# Shaping a nanobody against a Planctomycetaceae STAS domain

A tryptophan, the only one in the target, sat on a helix beside an aspartate, a few residues from a loop bearing a histidine and a methionine. This patch belonged to a STAS domain-containing protein from a Planctomycetaceae bacterium, and the binder was a 113-residue nanobody. All structures and outcomes described here were computed, and none was tested at the bench.

Target sequence: MAGLTSFQSSFLELSEEQGVTVALLTKPQLTEDENLEKFDEDLNTLVETLQVRRLVINLERLNYFTSSALGRLIALHRRIQRAGGRLVLCSAGDDIRQIFQTARLWDYFHMANSVSEAVSMLTQPQE

Starting nanobody: DVQLVESGGGLVQPGGSLRLSCAASESIIEFNNMAWYRQGPGEQRELVAVIFLDGWRYYADSVKGRFTISRDNAKNMVYLLMSNLRPEDTAVYYCNRNGRKPWGQGTQVTVSS

Residues are numbered sequentially along each chain, not by an antibody scheme. Each round made substitutions in the parent sequence, meaning the best nanobody up to that point, and was judged against it.

## Round 1

The substitution was Asn33 to Leu in the binder's CDR1, where the asparagine had hydrogen-bonded to target His110. Predicted binding was far weaker, and the parent stayed. No reliable complex emerged. Leucine is close to asparagine in size but its side chain cannot hydrogen-bond, so this position probably needed a polar group.

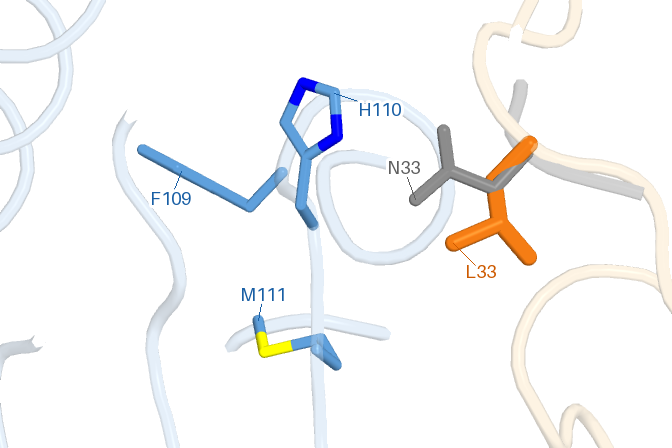
Asn33 to Leu near target Phe109, His110 and Met111, with the old side chain gray, the new one orange and target residues blue. The close-ups each come from a single predicted structure, whose polar contacts are dashed; the text counts only contacts that most of the models share.

## Round 2

Binder Asn33, the partner of target His110, went to Gln, along with Trp56 to Gln in CDR2. The tryptophan had rested on target Arg86 and Gln126, hydrogen-bonding to the latter.

The pair was predicted to boost binding and became the parent sequence. Gln33 lay against His110 and reached the backbone of target Met111, plausibly thanks to its extra methylene. Gln56 hydrogen-bonded to Arg86 and still touched Gln126, while binder Asn98 lost its bond to the target's Phe109 backbone. This round alone could not divide the credit.

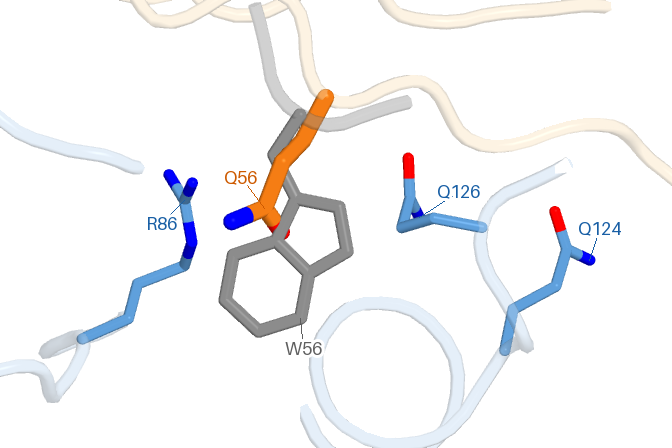
Trp56 to Gln, shown with target Arg86, Gln124 and Gln126.

## Round 3

Phe31 to His and Gln33 to Phe in CDR1 accompanied Arg97 to Lys and Arg100 to Gln in CDR3. Phe31 had leaned on target Asp107, and Gln33 on His110 and Met111. Both binder arginines had formed salt bridges with Asp107, with Arg97 also bonding through backbone to target Trp106, and Arg100 touching Trp106 and Gln101.

Predicted binding became much weaker, so the parent stood. The variant had no dependable pose. Less positive charge near Asp107 and a nonpolar residue 33 were both plausible causes.

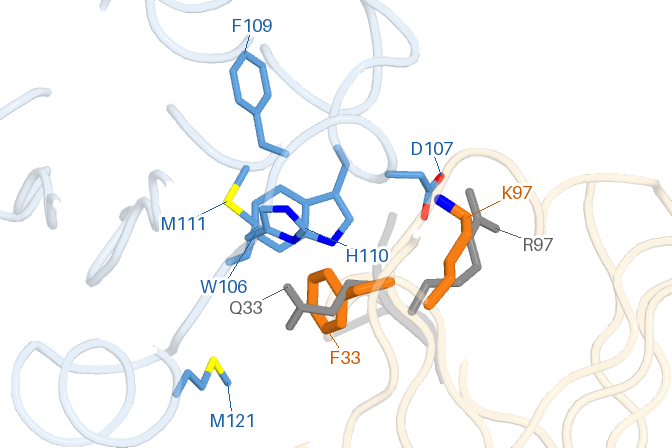
Gln33 to Phe and Arg97 to Lys, overlaid on the parent's pose near target Trp106, Asp107, His110 and Met111.

## Round 4

The binder took Phe31 to Met and, in CDR2, Phe52 to Leu, Tyr58 to Arg and Tyr59 to Lys. Phe31 had contacted target Asp107; Phe52 had covered Arg86, His110 and Met121; Tyr58 had lain across Ser120, Met121 and Gln124; and Tyr59 had made a backbone hydrogen bond to Gln124.

The set was predicted to diminish binding sharply and was dropped. Its placement was uncertain, perhaps because so many flat aromatic surfaces disappeared together.

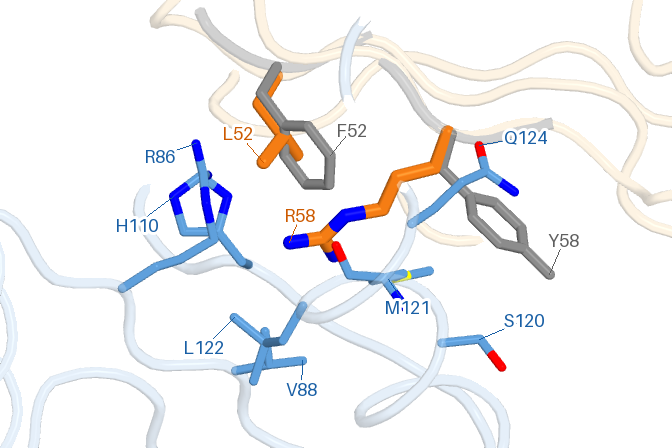
Tyr58 to Arg and Phe52 to Leu, overlaid on the parent's pose near target Arg86, His110, Met121 and Gln124.

## Round 5

Phe31 to Leu and Arg97 to Glu changed binder residues that touched target Asp107, the first by packing and the second by a salt bridge. With far weaker predicted binding, the variant was discarded. No trustworthy pose was found. A glutamate facing an aspartate would turn attraction into repulsion, although the lost ring may also have mattered.

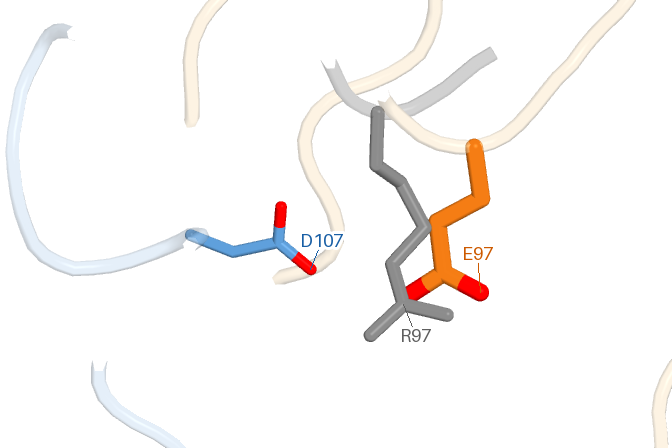
Binder Arg97 to Glu beside target Asp107.

## Round 6

Asp54 to Pro, Tyr58 to Ile and Tyr59 to His in CDR2 came with Asn98 to Gly in CDR3. Asp54 had formed a salt bridge with target Arg86, the tyrosines had met the target's Ser120, Met121 and Gln124, and Asn98 had rested on its Trp106 and Met111.

Predicted binding was much weaker, and the parent remained. The nanobody moved: Ile58 landed on target Phe7, Gly98 grazed Glu48 and Thr49, and Pro54 and His59 had no stable partners. CDR1 also lost contacts with target Asp107 and His110. Too many anchors had probably gone at once.

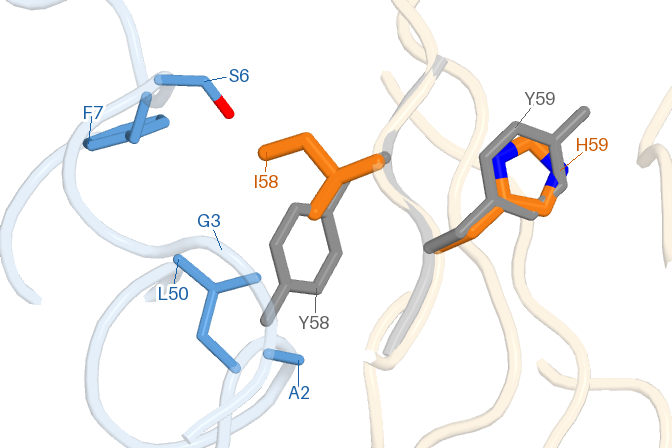
Tyr58 to Ile and Tyr59 to His near target Ser6, Phe7 and Leu50, with the parent overlaid on the variant's pose.

## Round 7

CDR1 received Asn32 to His and Gln33 to Asn. Asn32 had hydrogen-bonded to the target backbone at Asp107 and Tyr108 and touched Tyr108 and His110, while Gln33 had engaged His110 and Met111.

These substitutions were predicted to diminish binding greatly and were not kept. The complex could not be modelled with confidence. Since the starting nanobody had accommodated Asn33, suspicion fell on the bulkier His32 or on the combination.

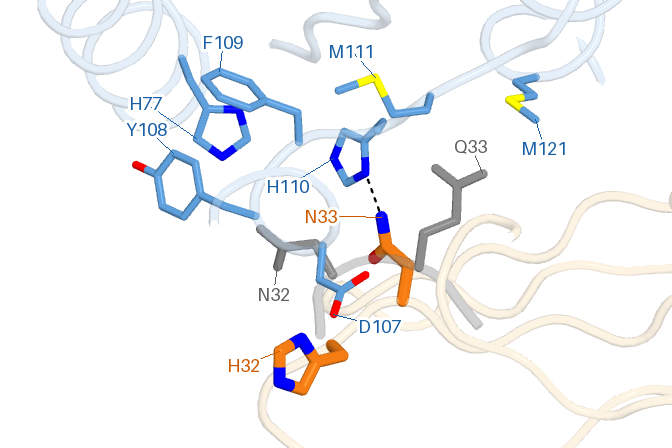
Asn32 to His and Gln33 to Asn along the target stretch from Asp107 to Met111.

## Round 8

Gln56 to Trp restored the original CDR2 residue in place of a glutamine that had bonded to target Arg86 and touched Gln126. Predicted binding was stronger, making this the parent sequence.

Trp56 packed on both residues and hydrogen-bonded to the target's Met121 backbone, and binder Asn32 gained a bond to His110. An indole offers a broad face as well as a hydrogen-bond donor, which likely suited this spot. Only Gln33 now differed from the start, so it evidently accounted for the gain in round 2.

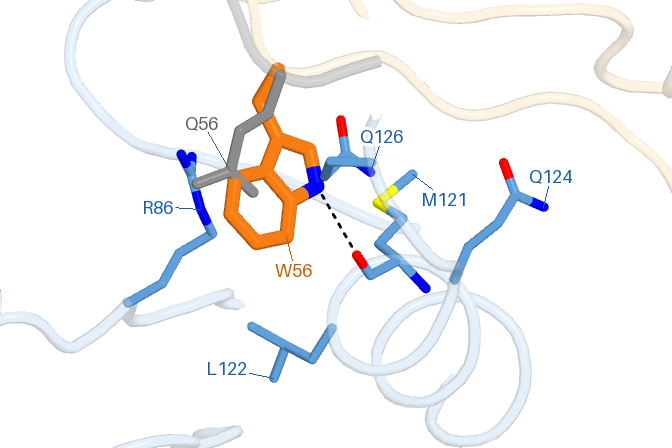
Gln56 to Trp among target Arg86, Met121, Leu122 and Gln126.

## Round 9

Gly99 to Ala added a methyl group in CDR3, where the glycine had only brushed the target's Arg97. Predicted binding was essentially unchanged, and the parent kept its glycine. Ala99 made a backbone hydrogen bond to that arginine, but a methyl was probably too small to add useful packing.

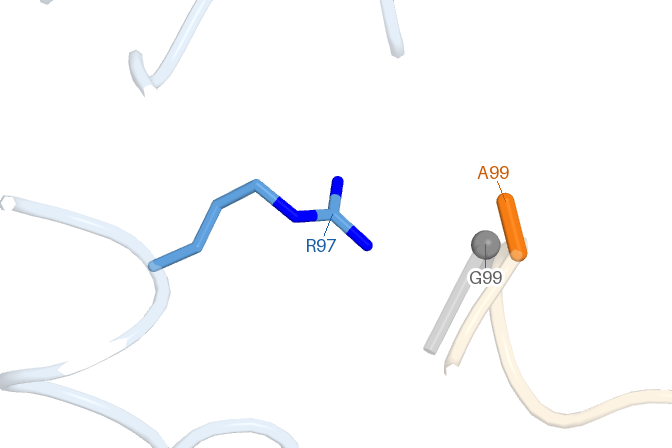
Gly99 to Ala next to the target's Arg97.

## Round 10

Tyr58 to Gln replaced the CDR2 ring that spanned target Ser120, Met121 and Gln124. This substitution alone was predicted to diminish binding severely and was rejected. No convincing pose remained. A flexible amide presumably could not cover the helix end as the ring had, consistent with rounds 4 and 6.

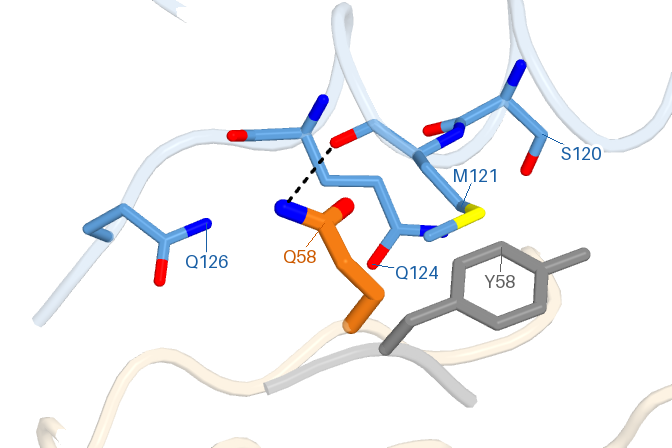
Tyr58 to Gln facing target Ser120, Met121 and Gln124.

## Round 11

The substitutions were Phe31 to Asn and Tyr59 to Asn. Phe31 had packed on target Asp107, and Tyr59 had bonded through backbone to target Gln124.

Predicted binding came out far weaker, leaving the parent in place. Asn59 preserved the backbone bond, but Asn31 scarcely reached Asp107, and binder Asn32 lost its bond to target His110. These modest changes did not fully explain so large a drop.

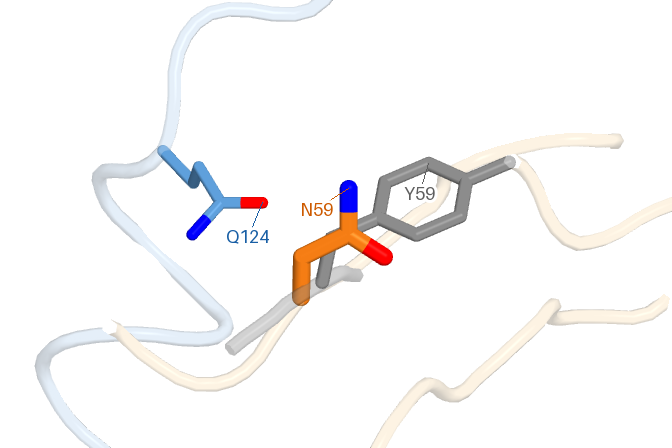
Tyr59 to Asn beside target Gln124.

## Round 12

CDR2 took Phe52 to Arg, Gly55 to Pro, Arg57 to Gln and Tyr58 to Thr. Phe52 had rested on target His110. Gly55 had grazed target Gln126, Arg57 had made a backbone bond to it, and Tyr58 had covered Ser120, Met121 and Gln124.

The combination was predicted to diminish binding heavily and was set aside. It found no settled pose. Losing Tyr58 might have sufficed, though proline could also have distorted the turn.

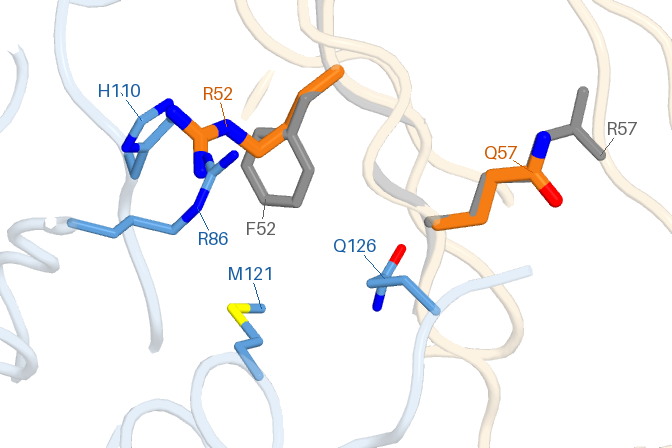
Phe52 to Arg and Arg57 to Gln, overlaid on the parent's pose near target Arg86, His110 and Gln126.

## Round 13

The binder received Asn32 to Leu, Gln33 to His, Asp54 to Glu and Arg97 to Asn. Asn32 had bonded to target Asp107, Tyr108 and His110, and Gln33 to the Met111 backbone. Asp54 and binder Arg97 had formed salt bridges with target Arg86 and Asp107, respectively.

Predicted binding was weaker, so the parent held. Leu32 merely packed on Asp107, and His33 on His110. Glu54 hydrogen-bonded to target Gln81 and His110, and Asn97 to Asp107. The new contacts apparently did not repay the lost salt bridges and backbone bonds.

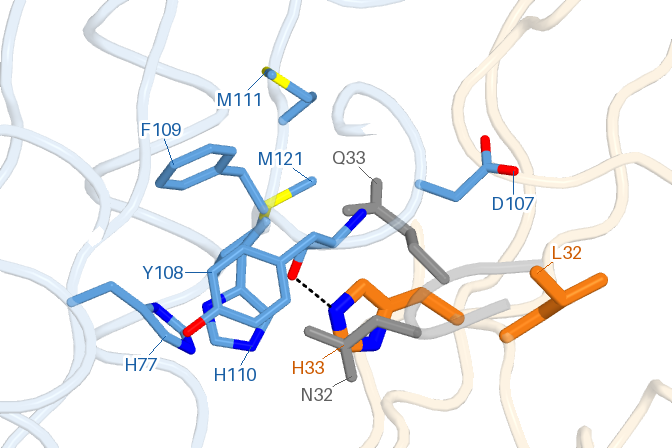
Gln33 to His and Asn32 to Leu near target Asp107, Tyr108, His110 and Met111.

## Round 14

Phe52 to Lys exchanged the CDR2 ring lying on target His110 for a charged chain. The change was predicted to diminish binding drastically and went no further.

Lys52 touched and hydrogen-bonded to His110, but it brought positive charge close to target Arg86. Binder Asn32 also lost its bonds to target Asp107, Tyr108 and His110. Repulsion and the missing ring probably unsettled the neighboring loop.

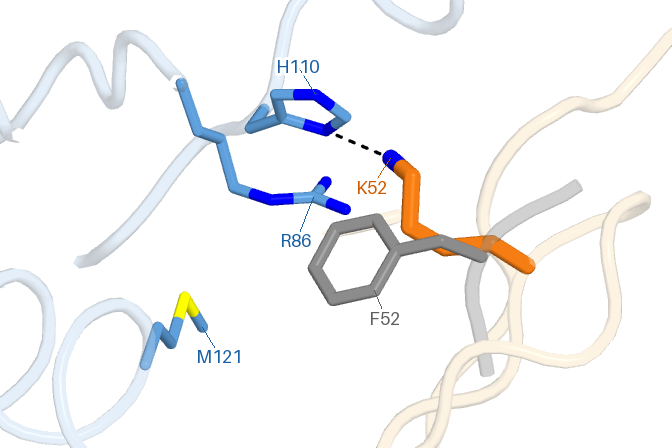
Phe52 to Lys among target Arg86, His110 and Met121.

## Round 15

Asn98 to Tyr enlarged a CDR3 residue that had packed on target Trp106 and Met111 and made a backbone bond to the target's Arg97. Stronger predicted binding made this variant the parent sequence.

Tyr98 lay across target Met111, Ala112 and Met121, hydrogen-bonded to Glu117 and the Asn113 backbone, and made a backbone bond to Trp106. Binder Gln33 also settled against target His110 and Met111. A ring with a polar tip seemed well matched to a nonpolar patch with a polar rim.

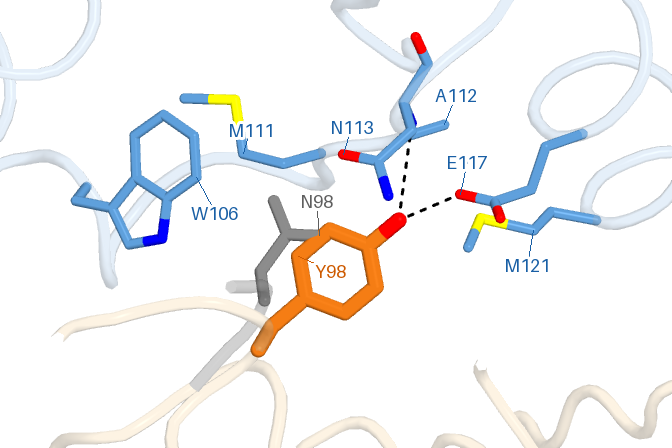
Asn98 to Tyr with target Trp106, Met111, Asn113, Glu117 and Met121.

## Round 16

The binder substitutions were Asn32 to Tyr, Val50 to Ile, Phe52 to Gln and Arg100 to Asn. Asn32 had bonded to target Asp107, Phe109 and His110, Val50 had skimmed Met121, and Phe52 had rested on His110. Arg100 had touched target Gln101 and paired with Asp107.

Predicted binding was much weaker, and the parent was retained. Tyr32 only packed on Asp107, Ile50 still skimmed Met121, and Asn100 had no lasting contact. Gln52 bonded to target Arg86 and His110, but this apparently could not offset the lost salt bridge and the rearranged CDR1, where Gln33 left Met111.

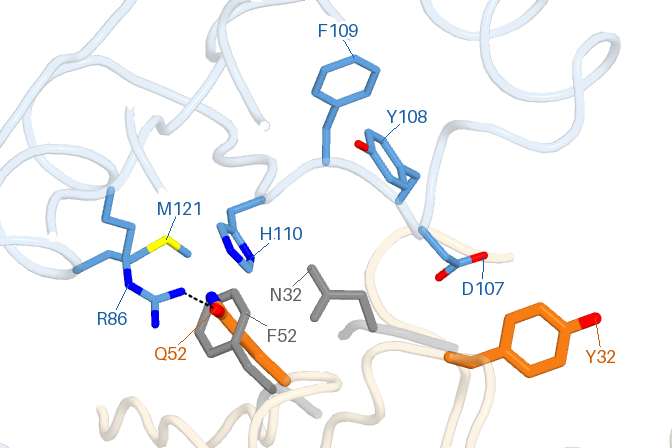
Asn32 to Tyr and Phe52 to Gln near target Arg86, Asp107 and His110.

## Round 17

Asn32 to Ser and Gln33 to Asn in CDR1 joined Tyr98 to His and Gly99 to Leu in CDR3. Asn32 and Gln33 had held the target loop between Asp107 and Met111. Tyr98 had stretched from target Trp106 across Met111 to Glu117, and Gly99 had brushed the target's Arg97.

Together they were predicted to boost binding and were kept. The pose shifted. Ser32 hardly touched Asp107, while Asn33 bonded to the target backbone at Asp107 and Phe109. His98 bonded to Trp106 and the Met111 backbone, and Leu99 packed on Trp106, Met111 and Ala112. Binder Asp54 traded its Arg86 salt bridge for a hydrogen bond to His110. Neighboring residues seemed to have exchanged roles, though no substitution could be credited alone.

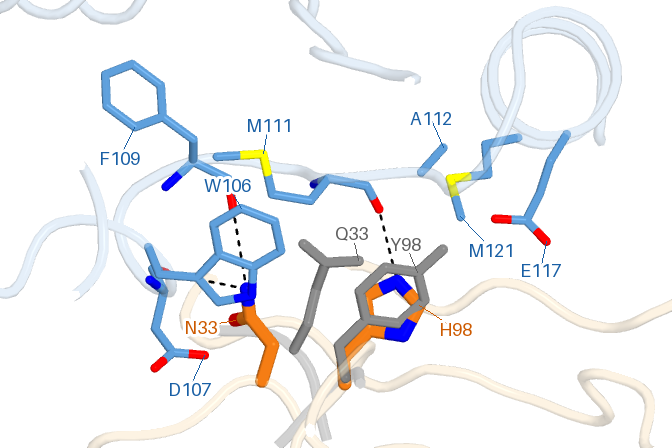
Tyr98 to His and Gln33 to Asn with target Trp106, Asp107, Phe109 and Met111.

## What the target favored

The round 17 variant was the best overall, with a confidently modelled interface and far stronger predicted binding than the start. It differed from the start by Asn32 to Ser, Asn98 to His and Gly99 to Leu.

Final nanobody: DVQLVESGGGLVQPGGSLRLSCAASESIIEFSNMAWYRQGPGEQRELVAVIFLDGWRYYADSVKGRFTISRDNAKNMVYLLMSNLRPEDTAVYYCNRHLRKPWGQGTQVTVSS

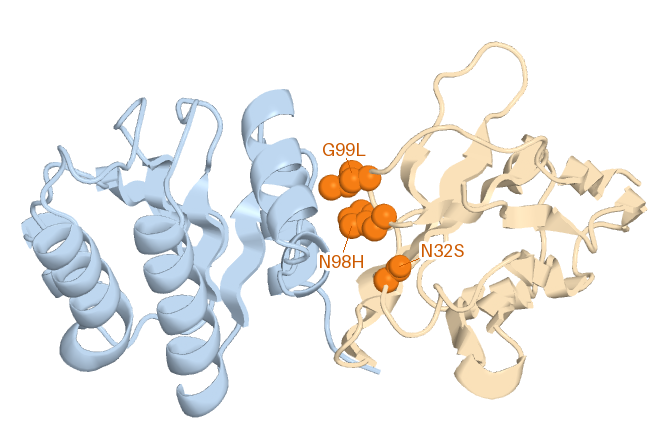
The final complex, with the target pale blue, the binder pale orange and side chains that differ from the start as orange spheres.

The predictions favored an aromatic CDR2: Phe52 on target His110, Trp56 near target Arg86 and Met121, and Tyr58 across target Ser120, Met121 and Gln124. In CDR1 they favored an amide at position 33, able to bond to the target's Asp107 to Met111 loop, beside a small polar residue 32. In CDR3 they favored covering target Met111 and Ala112 with Tyr98, or with Leu99 alongside His98. Every improved design also retained binder Arg97 and Arg100, the latter still paired with target Asp107 at the end.

The predictions argued against a nonpolar residue 33, positive charge at 52 near target Arg86, and loss of the ring at 58. Less firmly, because these came only in combinations, they also disfavored bulk at 32, replacing Phe31, and an acid facing target Asp107.